The starting design is a 65-residue minibinder whose four strands lie against a nitroreductase from [Clostridium] aminophilum. Every structure and binding effect described here is computed, not measured.

Target sequence: MELGRLFQGCRTYRRFLQEPVPEEVILEMLDNVRMVSSAGNHQTLRFVAVRNPETVERIQPLVKWAAMLPKEIGTPKKHEQPTAWIAIVKTPESGPWSDVDAGIAVESLVMTAYSRGIGSCIMGAIDAPAIAKILDLPDGYSIRMMIALGKPACESHIVDVPENGELKYYVDENRNYYVPKRSTDELAHII

Starting binder sequence: FEFDPRFVPASPAKQFESADDKPITVQFYNRPAEDSPNGDLDEYIAYFDEDGKVLFLQMVRRIRR

Co-folded model of the target and the binder:
């Protein structure tokens, strides 16, 4: 897939078809994430991929969807839930720079997934202790964020920021997403 | 969402189902843009629950005249 199209299409997706995420896609995501930069090359993060349907279902009530929308609108129905997860895990060696490492790692994971037709949602509004227990994480390990995965069941579109500066995303009657993005001229200056 | 005469419907009302299978109404509205010398309109999107309560009201774009 051409890189610019990958960036255009690799949006947050919050509704999924119930097809399983292929294991080969998960393996490719993990193969790619091991190659990305980290502070001091310390590589202190760990990644737990969840494909088992029973475990996937147990995680679903432990996350909150679409913080900028009413939950009645932003929450996927039971038949729209993600079909896999990746947990981004901090270890006892993880310091403050591990949050930057997590951002780099997560972007690699979601771009790889979308290059294979798998949509994602990066989620920080989670019951991290409860998920850590489900995943049987060792003491001193903690979940920084979750990535929801599945084949997209909806669309997401970039739109211009309106005159009043509103940045909240919204949906149409088909629950397709519209996400205001600031212009390059607002965000960047070349010297 | 009580009647506000400044908000004029700009689309048909459409519906989808919430996560709990309850009807949600979506409709676009126009309102005169504040401080616009040209009489521009601000377009808003609104969601209503089954009782007509406003769940969400947000500007989506300015329509230049």
């Amino acid at each position: 897939m051409e890189l610019g199209r990958l960036f255009q299409g690799c949006r947050t997706y919050r509704r999924f078809l119930q097809e399983p995420v292929p294991e080969e896609v998960i393996l490719e995501m993990l193969d790619n994430v091991r190659m990305v930069s980290s502070a001091g090359n310390h590589q202190t993060l760990r990644f737990v991929a969840v494909r088992n349907p029973e475990t996937v279902e147990r995680i679903q009530p432990l996350v909150k969807w679409a913080a900028m929308l009413p939950k009645e609108i932003g929450t996927p129905k039971k038949h729209e839930q993600p079909t896999a997860w990746i947990a981004i895990v901090k270890t006892p060696e993880s310091g403050p720079w591990s949050d930057v490492d997590a951002g780099i790692a997560v972007e690699s994971l979601v771009m790889t997934a979308y290059s294979r037709g798998i949509g994602s949602c990066i989620m920080g509004a989670i019951d991290a202790p409860a998920i850590a227990k489900i995943l049987d994480l060792p003491d001193g390990y903690s979940i920084r964020m979750m990535i929801a995965l599945g084949k997209p069941a909806c669309e997401s579109h970039i739109v211009d920021v309106p005159e009043n500066g509103e940045l909240k995303y919204y949906v149409d009657e088909n629950r397709n997403y519209y996400v205001p993005k600031r212009s390059t001229d607002e965000l960047a200056h070349i010297i | 969402f009580e009647f506000d005469p400044r908000f004029v419907p700009a689309s048909p009302a459409k519906q989808f189902e919430s996560a709990d299978d309850k009807p949600i109404t979506v409709q676009f509205y126009n309102r005169p843009a504040e401080d616009s010398p040209n009489g521009d309109l601000d377009e808003y999107i609104a969601y209503f629950d089954e009782d007509g309560k406003v769940l969400f009201l947000q500007m989506v774009r300015r329509i230049r005249r």

The binder spans two stretches of the target, one from Leu69 to Lys77 and the other from Pro162 to Arg175. Its first strand reaches both, while its fourth runs mainly along the second. All mutations are in the binder, and each mutant is built from and compared with the reference, the best design so far.

## Position 3

What does changing phenylalanine 3 to arginine do?

The mutant comes out ahead in the prediction and becomes the reference. This loop position makes no lasting contact with the target as either Phe3 or Arg3, so the contacts do not explain the gain.

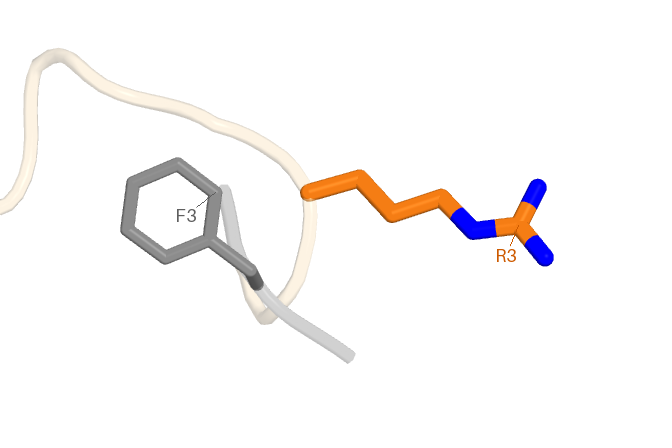
Phenylalanine 3 to arginine, with the old side chain gray and the new one orange; target residues, blue in the close-ups, are too distant to appear here. Only one of the repeated predictions is pictured each time, with dashes for its possible hydrogen bonds; the discussion ignores those that don't recur across predictions.

## A first look at position 60

Does valine 60 to isoleucine make a difference?

The two designs score about level, and the reference keeps Val60. Both side chains rest against the target's Tyr170 from the fourth strand, and the extra carbon of isoleucine finds no new partner.

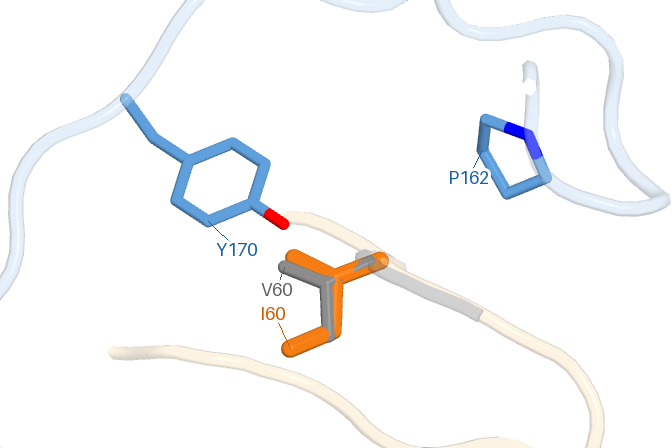
Valine 60 to isoleucine, beside the target's Pro162 and Tyr170.

## Position 56

How does the design respond to phenylalanine 56 to glycine?

The modelled interaction gets stronger, and Gly56 is carried forward. Phe56, on the fourth strand, touches the target's Leu69, Pro70 and Tyr170, and glycine keeps none of these contacts. Elsewhere, the binder's Leu55 now meets target Pro70 and its Ile24 meets target Glu72, while its Ala19 loses a backbone hydrogen bond to Glu72 and its Tyr47 stops leaning on target Val171. Removing the ring may let the sheet settle differently, in a way that outweighs the losses.

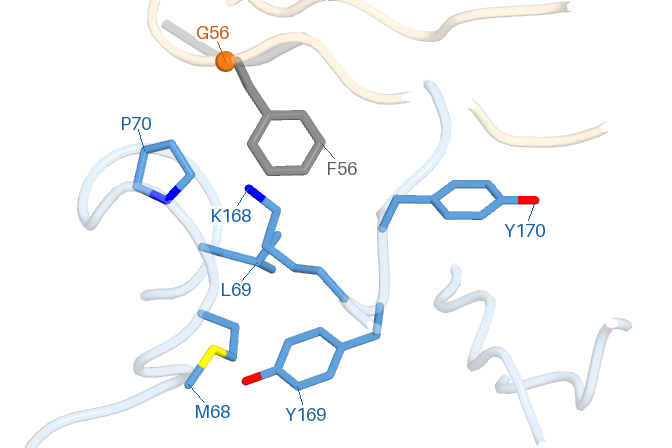
Phenylalanine 56 to glycine, with target residues including Leu69, Pro70 and Tyr170.

## An indole at position 60

What happens with valine 60 to tryptophan?

This mutant is predicted to bind much more weakly, and it is dropped. Trp60 still lies against the target's Tyr170 and adds a backbone hydrogen bond to it, and the binder's Tyr47 regains its packing with target Val171. However, the salt bridge from binder Arg64 to target Glu163 disappears. The bulky indole may displace the end of the fourth strand.

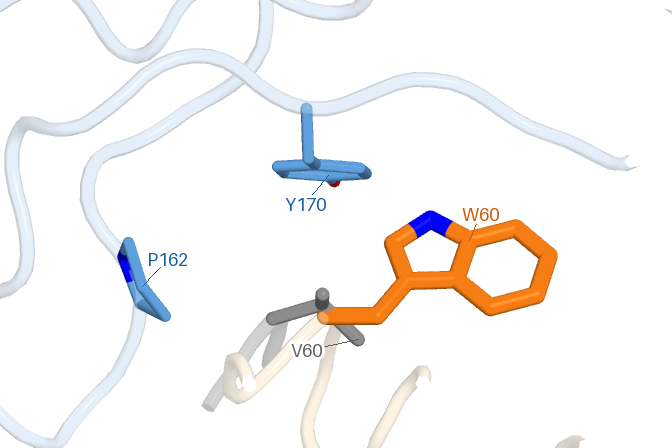
Valine 60 to tryptophan, beside the target's Pro162 and Tyr170.

## Position 64

How does arginine 64 to histidine fare?

The mutation is predicted to be tolerated, with no real gain, so Arg64 stays. His64 gives up the loop's salt bridge to the target's Glu163 and finds no steady replacement. The binder's Phe16 and Tyr47 pick up contacts with target Val171, while its Ile24 leaves target Glu72. The bridge appears dispensable, so its loss alone probably does not explain the Trp60 result.

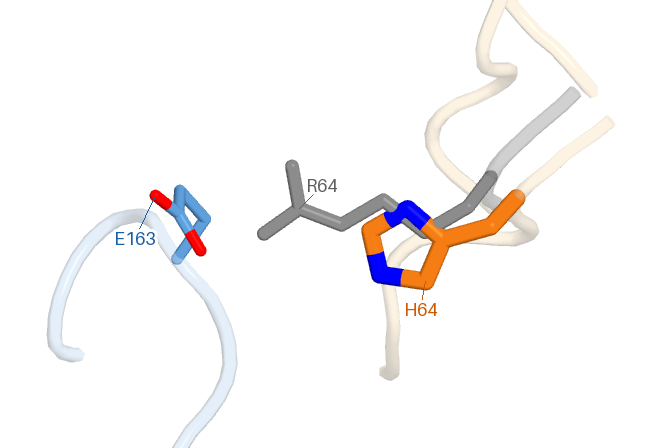
Arginine 64 to histidine, with the target's Glu163.

## Position 45

Does isoleucine 45 to valine shift the prediction?

It scores about the same as the reference and is not adopted. On the third strand, the shorter Val45 still reaches the target's Tyr170. The binder gains a contact from Phe28 to target Asp172 and loses one from Gln58 to target Glu166. Either branched, nonpolar side chain seems sufficient here.

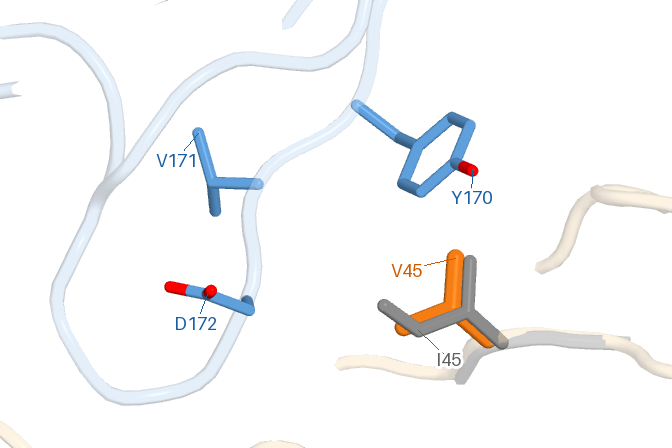
Isoleucine 45 to valine, near the target's Tyr170, Val171 and Asp172.

## Position 21

What follows from aspartate 21 to leucine?

The mutant falls far behind in the prediction, so Asp21 remains. This second-strand aspartate forms a salt bridge with the target's Lys77. Leucine cannot, and lies against target Glu72 instead, while the binder's Gln58 loses touch with target Glu166. The likely cost is trading a matched pair of charges for a greasy side chain on a charged surface.

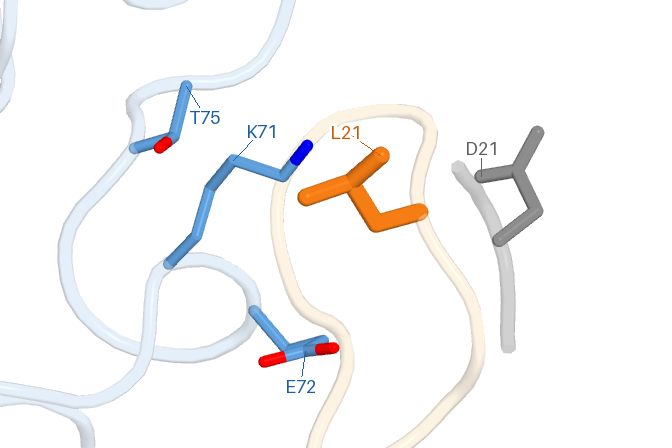
Aspartate 21 to leucine, with the old binder laid onto the new pose near the target's Lys71, Glu72 and Thr75.

## Position 47

What is the effect of tyrosine 47 to tryptophan?

The modelled interaction gets weaker, and the reference keeps Tyr47. From the third strand, both residues touch the target's Ile73 and hydrogen bond to the backbone of its Val171. Trp47 also presses against target Tyr170 and Val171, and the binder's Val26 reaches target Asp172, but its Ile24 loses both Glu72 and Ile73 on the target. The larger ring may win its contacts at a neighbour's expense.

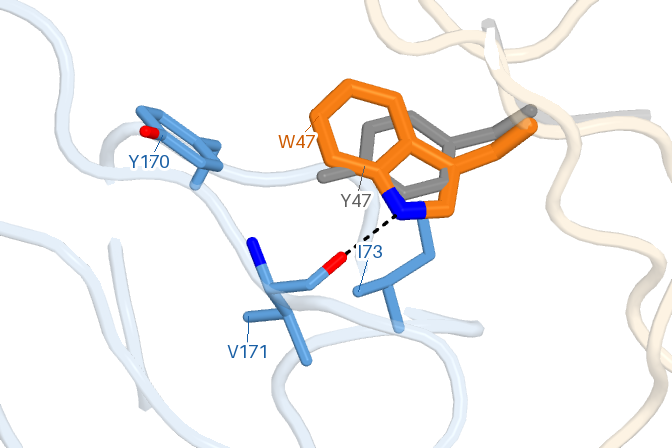
Tyrosine 47 to tryptophan, among the target's Ile73, Tyr170 and Val171.

## Positions 28 and 60

What do phenylalanine 28 to tyrosine and valine 60 to isoleucine do together?

The double mutant is predicted to bind more tightly and becomes the reference. On the second strand, Phe28 only grazes the target's Glu173, whereas Tyr28 hydrogen bonds to it. Ile60 stays against target Tyr170, and the binder's Ile24 loses contact with target Glu72. Since Ile60 alone makes little difference in an earlier reference, the new hydrogen bond is a plausible source of the gain, but Tyr28 is not tested alone.

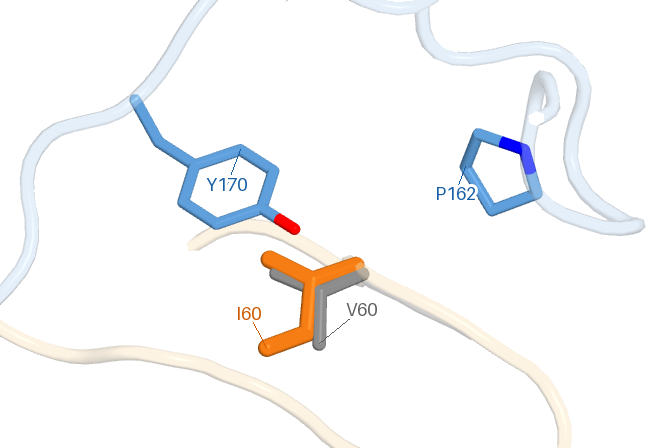
Valine 60 to isoleucine, one of the paired mutations, beside the target's Pro162 and Tyr170.

## Position 28 again

How about tyrosine 28 to threonine?

It scores far below the reference, which keeps Tyr28. The mutant cannot be placed reliably on the target, so its contacts are unknown. Threonine also carries a hydroxyl, but is probably too short to reach the target's Glu173 as tyrosine does.

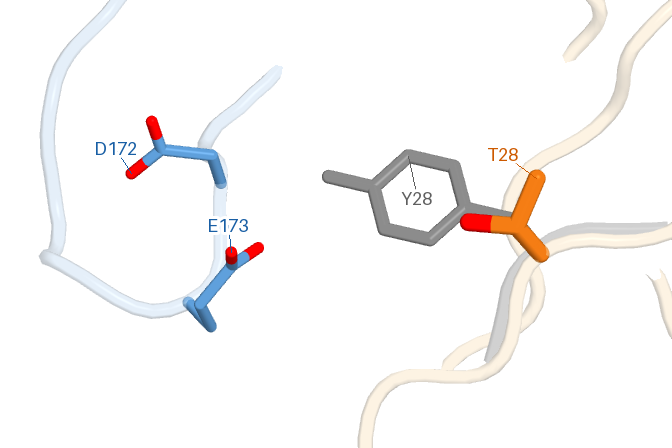
Tyrosine 28 to threonine, with the mutant laid onto the earlier design's pose near the target's Asp172 and Glu173.

## Position 16

Where does phenylalanine 16 to tyrosine leave the design?

It comes out behind in the prediction and is set aside. Phe16, on the first strand, links the two target stretches by touching Ile73, Glu173 and Arg175. Tyr16 keeps the latter two but loses Ile73. The polar hydroxyl may shift the ring away from that nonpolar partner.

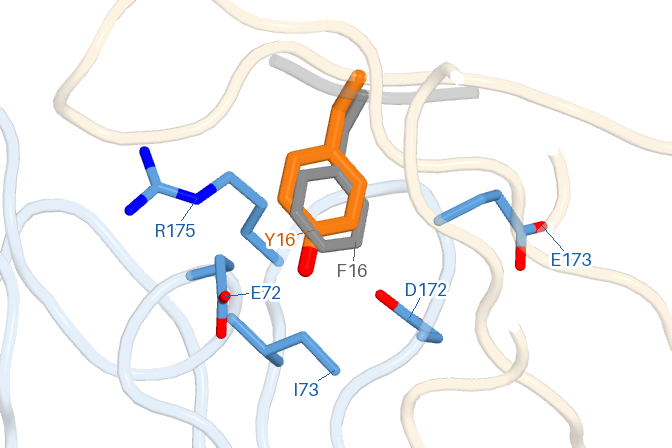
Phenylalanine 16 to tyrosine, with target residues including Ile73, Glu173 and Arg175.

## Positions 14 and 16

What comes of pairing lysine 14 to tyrosine with phenylalanine 16 to histidine?

The pair is predicted to be damaging, and neither first-strand mutation is kept. Tyr14 still touches the target's Glu173 but lacks the salt bridge that Lys14 makes in the reference. His16 retains target Arg175 and loses Ile73 and Glu173. The binder's Val26 also leaves Glu173, though its Ile24 regains target Glu72. Lost charge pairing and lost nonpolar contact could both matter, and this mutant cannot separate them.

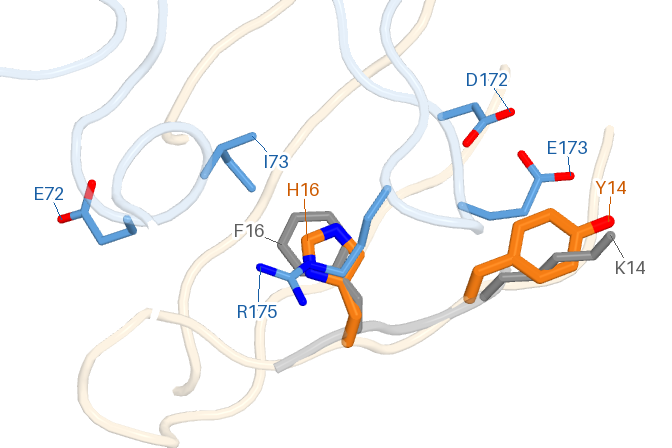
Lysine 14 to tyrosine and phenylalanine 16 to histidine, with target residues including Ile73, Glu173 and Arg175.

## Position 26

How does valine 26 to histidine turn out?

The modelled interaction gets much weaker, so Val26 stays. On the second strand, His26 keeps valine's contact with the target's Glu173 and adds one with its Asp172. Yet Glu173 loses both its salt bridge to binder Lys14 and its hydrogen bond to binder Tyr28, and the binder's Leu55 parts from target Glu72. The larger side chain seems to disrupt the polar network around Glu173.

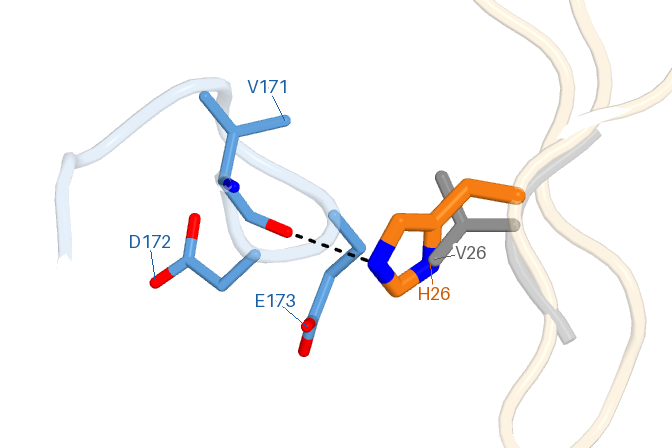
Valine 26 to histidine, near the target's Val171, Asp172 and Glu173.

## A phenyl ring at position 60

Does isoleucine 60 to phenylalanine change anything?

Predicted binding is essentially unchanged, and Ile60 is retained. Phe60 sits against the target's Tyr170 just as isoleucine does. An aromatic ring is thus tolerated here, which suggests that the trouble with tryptophan lies in its greater size or its shape.

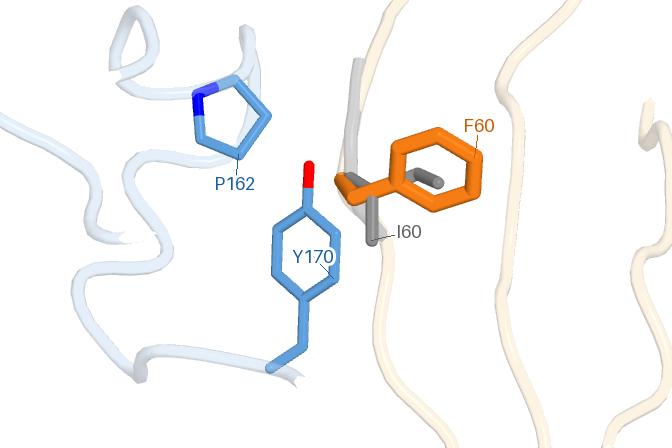
Isoleucine 60 to phenylalanine, beside the target's Pro162 and Tyr170.

## Positions 18 and 59

What results from combining serine 18 to aspartate with methionine 59 to lysine?

The mutant scores below the reference and is not carried forward. On the first strand, Asp18 stays against the target's Glu72, bringing two acids together, and loses serine's backbone hydrogen bond to target Lys77. On the fourth, Met59 lies along target Pro162, Glu163 and Asn164, whereas Lys59 hydrogen bonds to the backbone of the latter two. The binder's Arg62 gains a salt bridge to Glu163. The new polar contacts apparently do not repay the losses, though either mutation could be responsible.

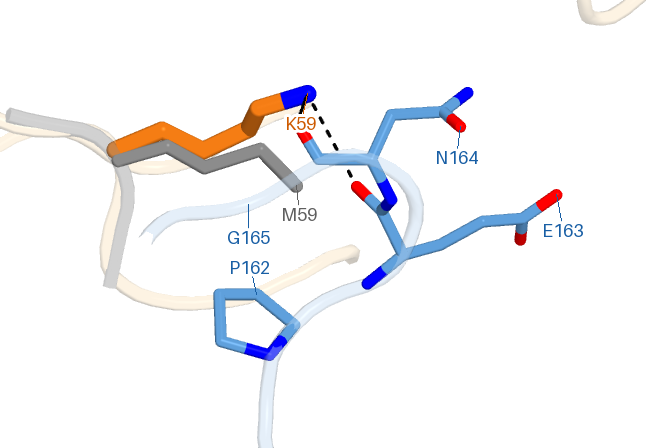
Methionine 59 to lysine, alongside the target's Pro162, Glu163, Asn164 and Gly165.

## Position 58

What does glutamine 58 to glutamate do?

The mutant is predicted to bind more weakly, so Gln58 remains. This fourth-strand glutamine fits against the target's Glu166, Lys168 and Tyr170 and hydrogen bonds to the Lys168 backbone. Glu58 forms a salt bridge with Lys168, but loses that hydrogen bond and the Tyr170 contact, and puts a negative charge near Glu166. A neutral amide probably suits this patch of mixed charges better.

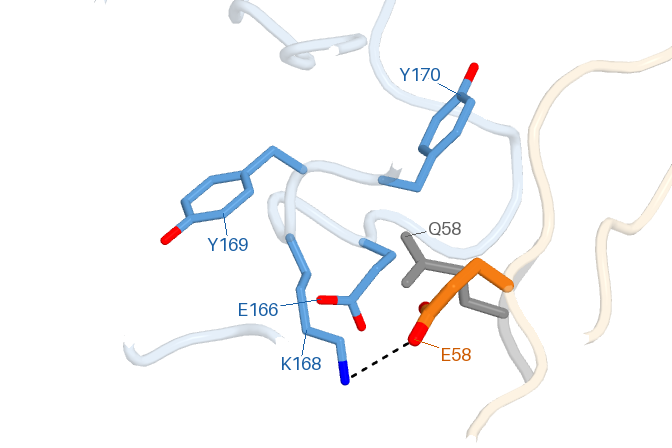
Glutamine 58 to glutamate, among the target's Glu166, Lys168, Tyr169 and Tyr170.

## The resulting design

The best design overall carries phenylalanine 3 to arginine, phenylalanine 28 to tyrosine, phenylalanine 56 to glycine and valine 60 to isoleucine. It comes out far ahead of the starting design in the prediction, and its interface is modelled with confidence.

Final binder sequence: FERDPRFVPASPAKQFESADDKPITVQYYNRPAEDSPNGDLDEYIAYFDEDGKVLGLQMIRRIRR

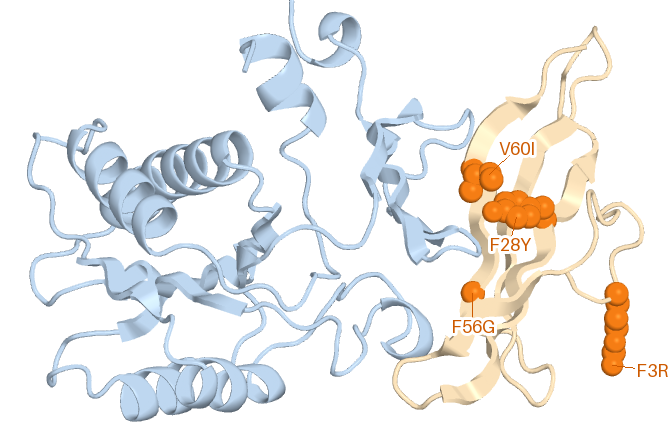
The whole final complex, with the target pale blue, the binder pale orange and the side chains that differ from the start as orange spheres.

## What this target wants from a binder

The predictions favor polar partners for two charged target residues. Glu173 pairs with the binder's Lys14 and Tyr28, with a small Val26 alongside. Lys77 pairs with the binder's acidic Glu17 and Asp21, and also makes a backbone hydrogen bond with its Ser18.

The target's nonpolar surfaces call for a good fit more than for bulk. Its Ile73 is best served, among the residues tried, by the binder's Phe16 and Tyr47. Its Tyr170 accepts isoleucine or valine at binder position 45, and valine, isoleucine or phenylalanine at 60. Along the binder's fourth strand, the favored design has glycine at 56, a neutral amide at 58 and methionine at 59. Arginine is favored over phenylalanine at binder position 3 for no visible reason, while the salt bridge from 64 appears optional.

In the binder, the predictions argue most strongly against leucine at 21, histidine at 26, threonine at 28 and tryptophan at 60. They also disfavor tyrosine at 16, tryptophan at 47 and glutamate at 58. Several of these add a contact while breaking others, so a new side chain is best judged together with what happens to its neighbours.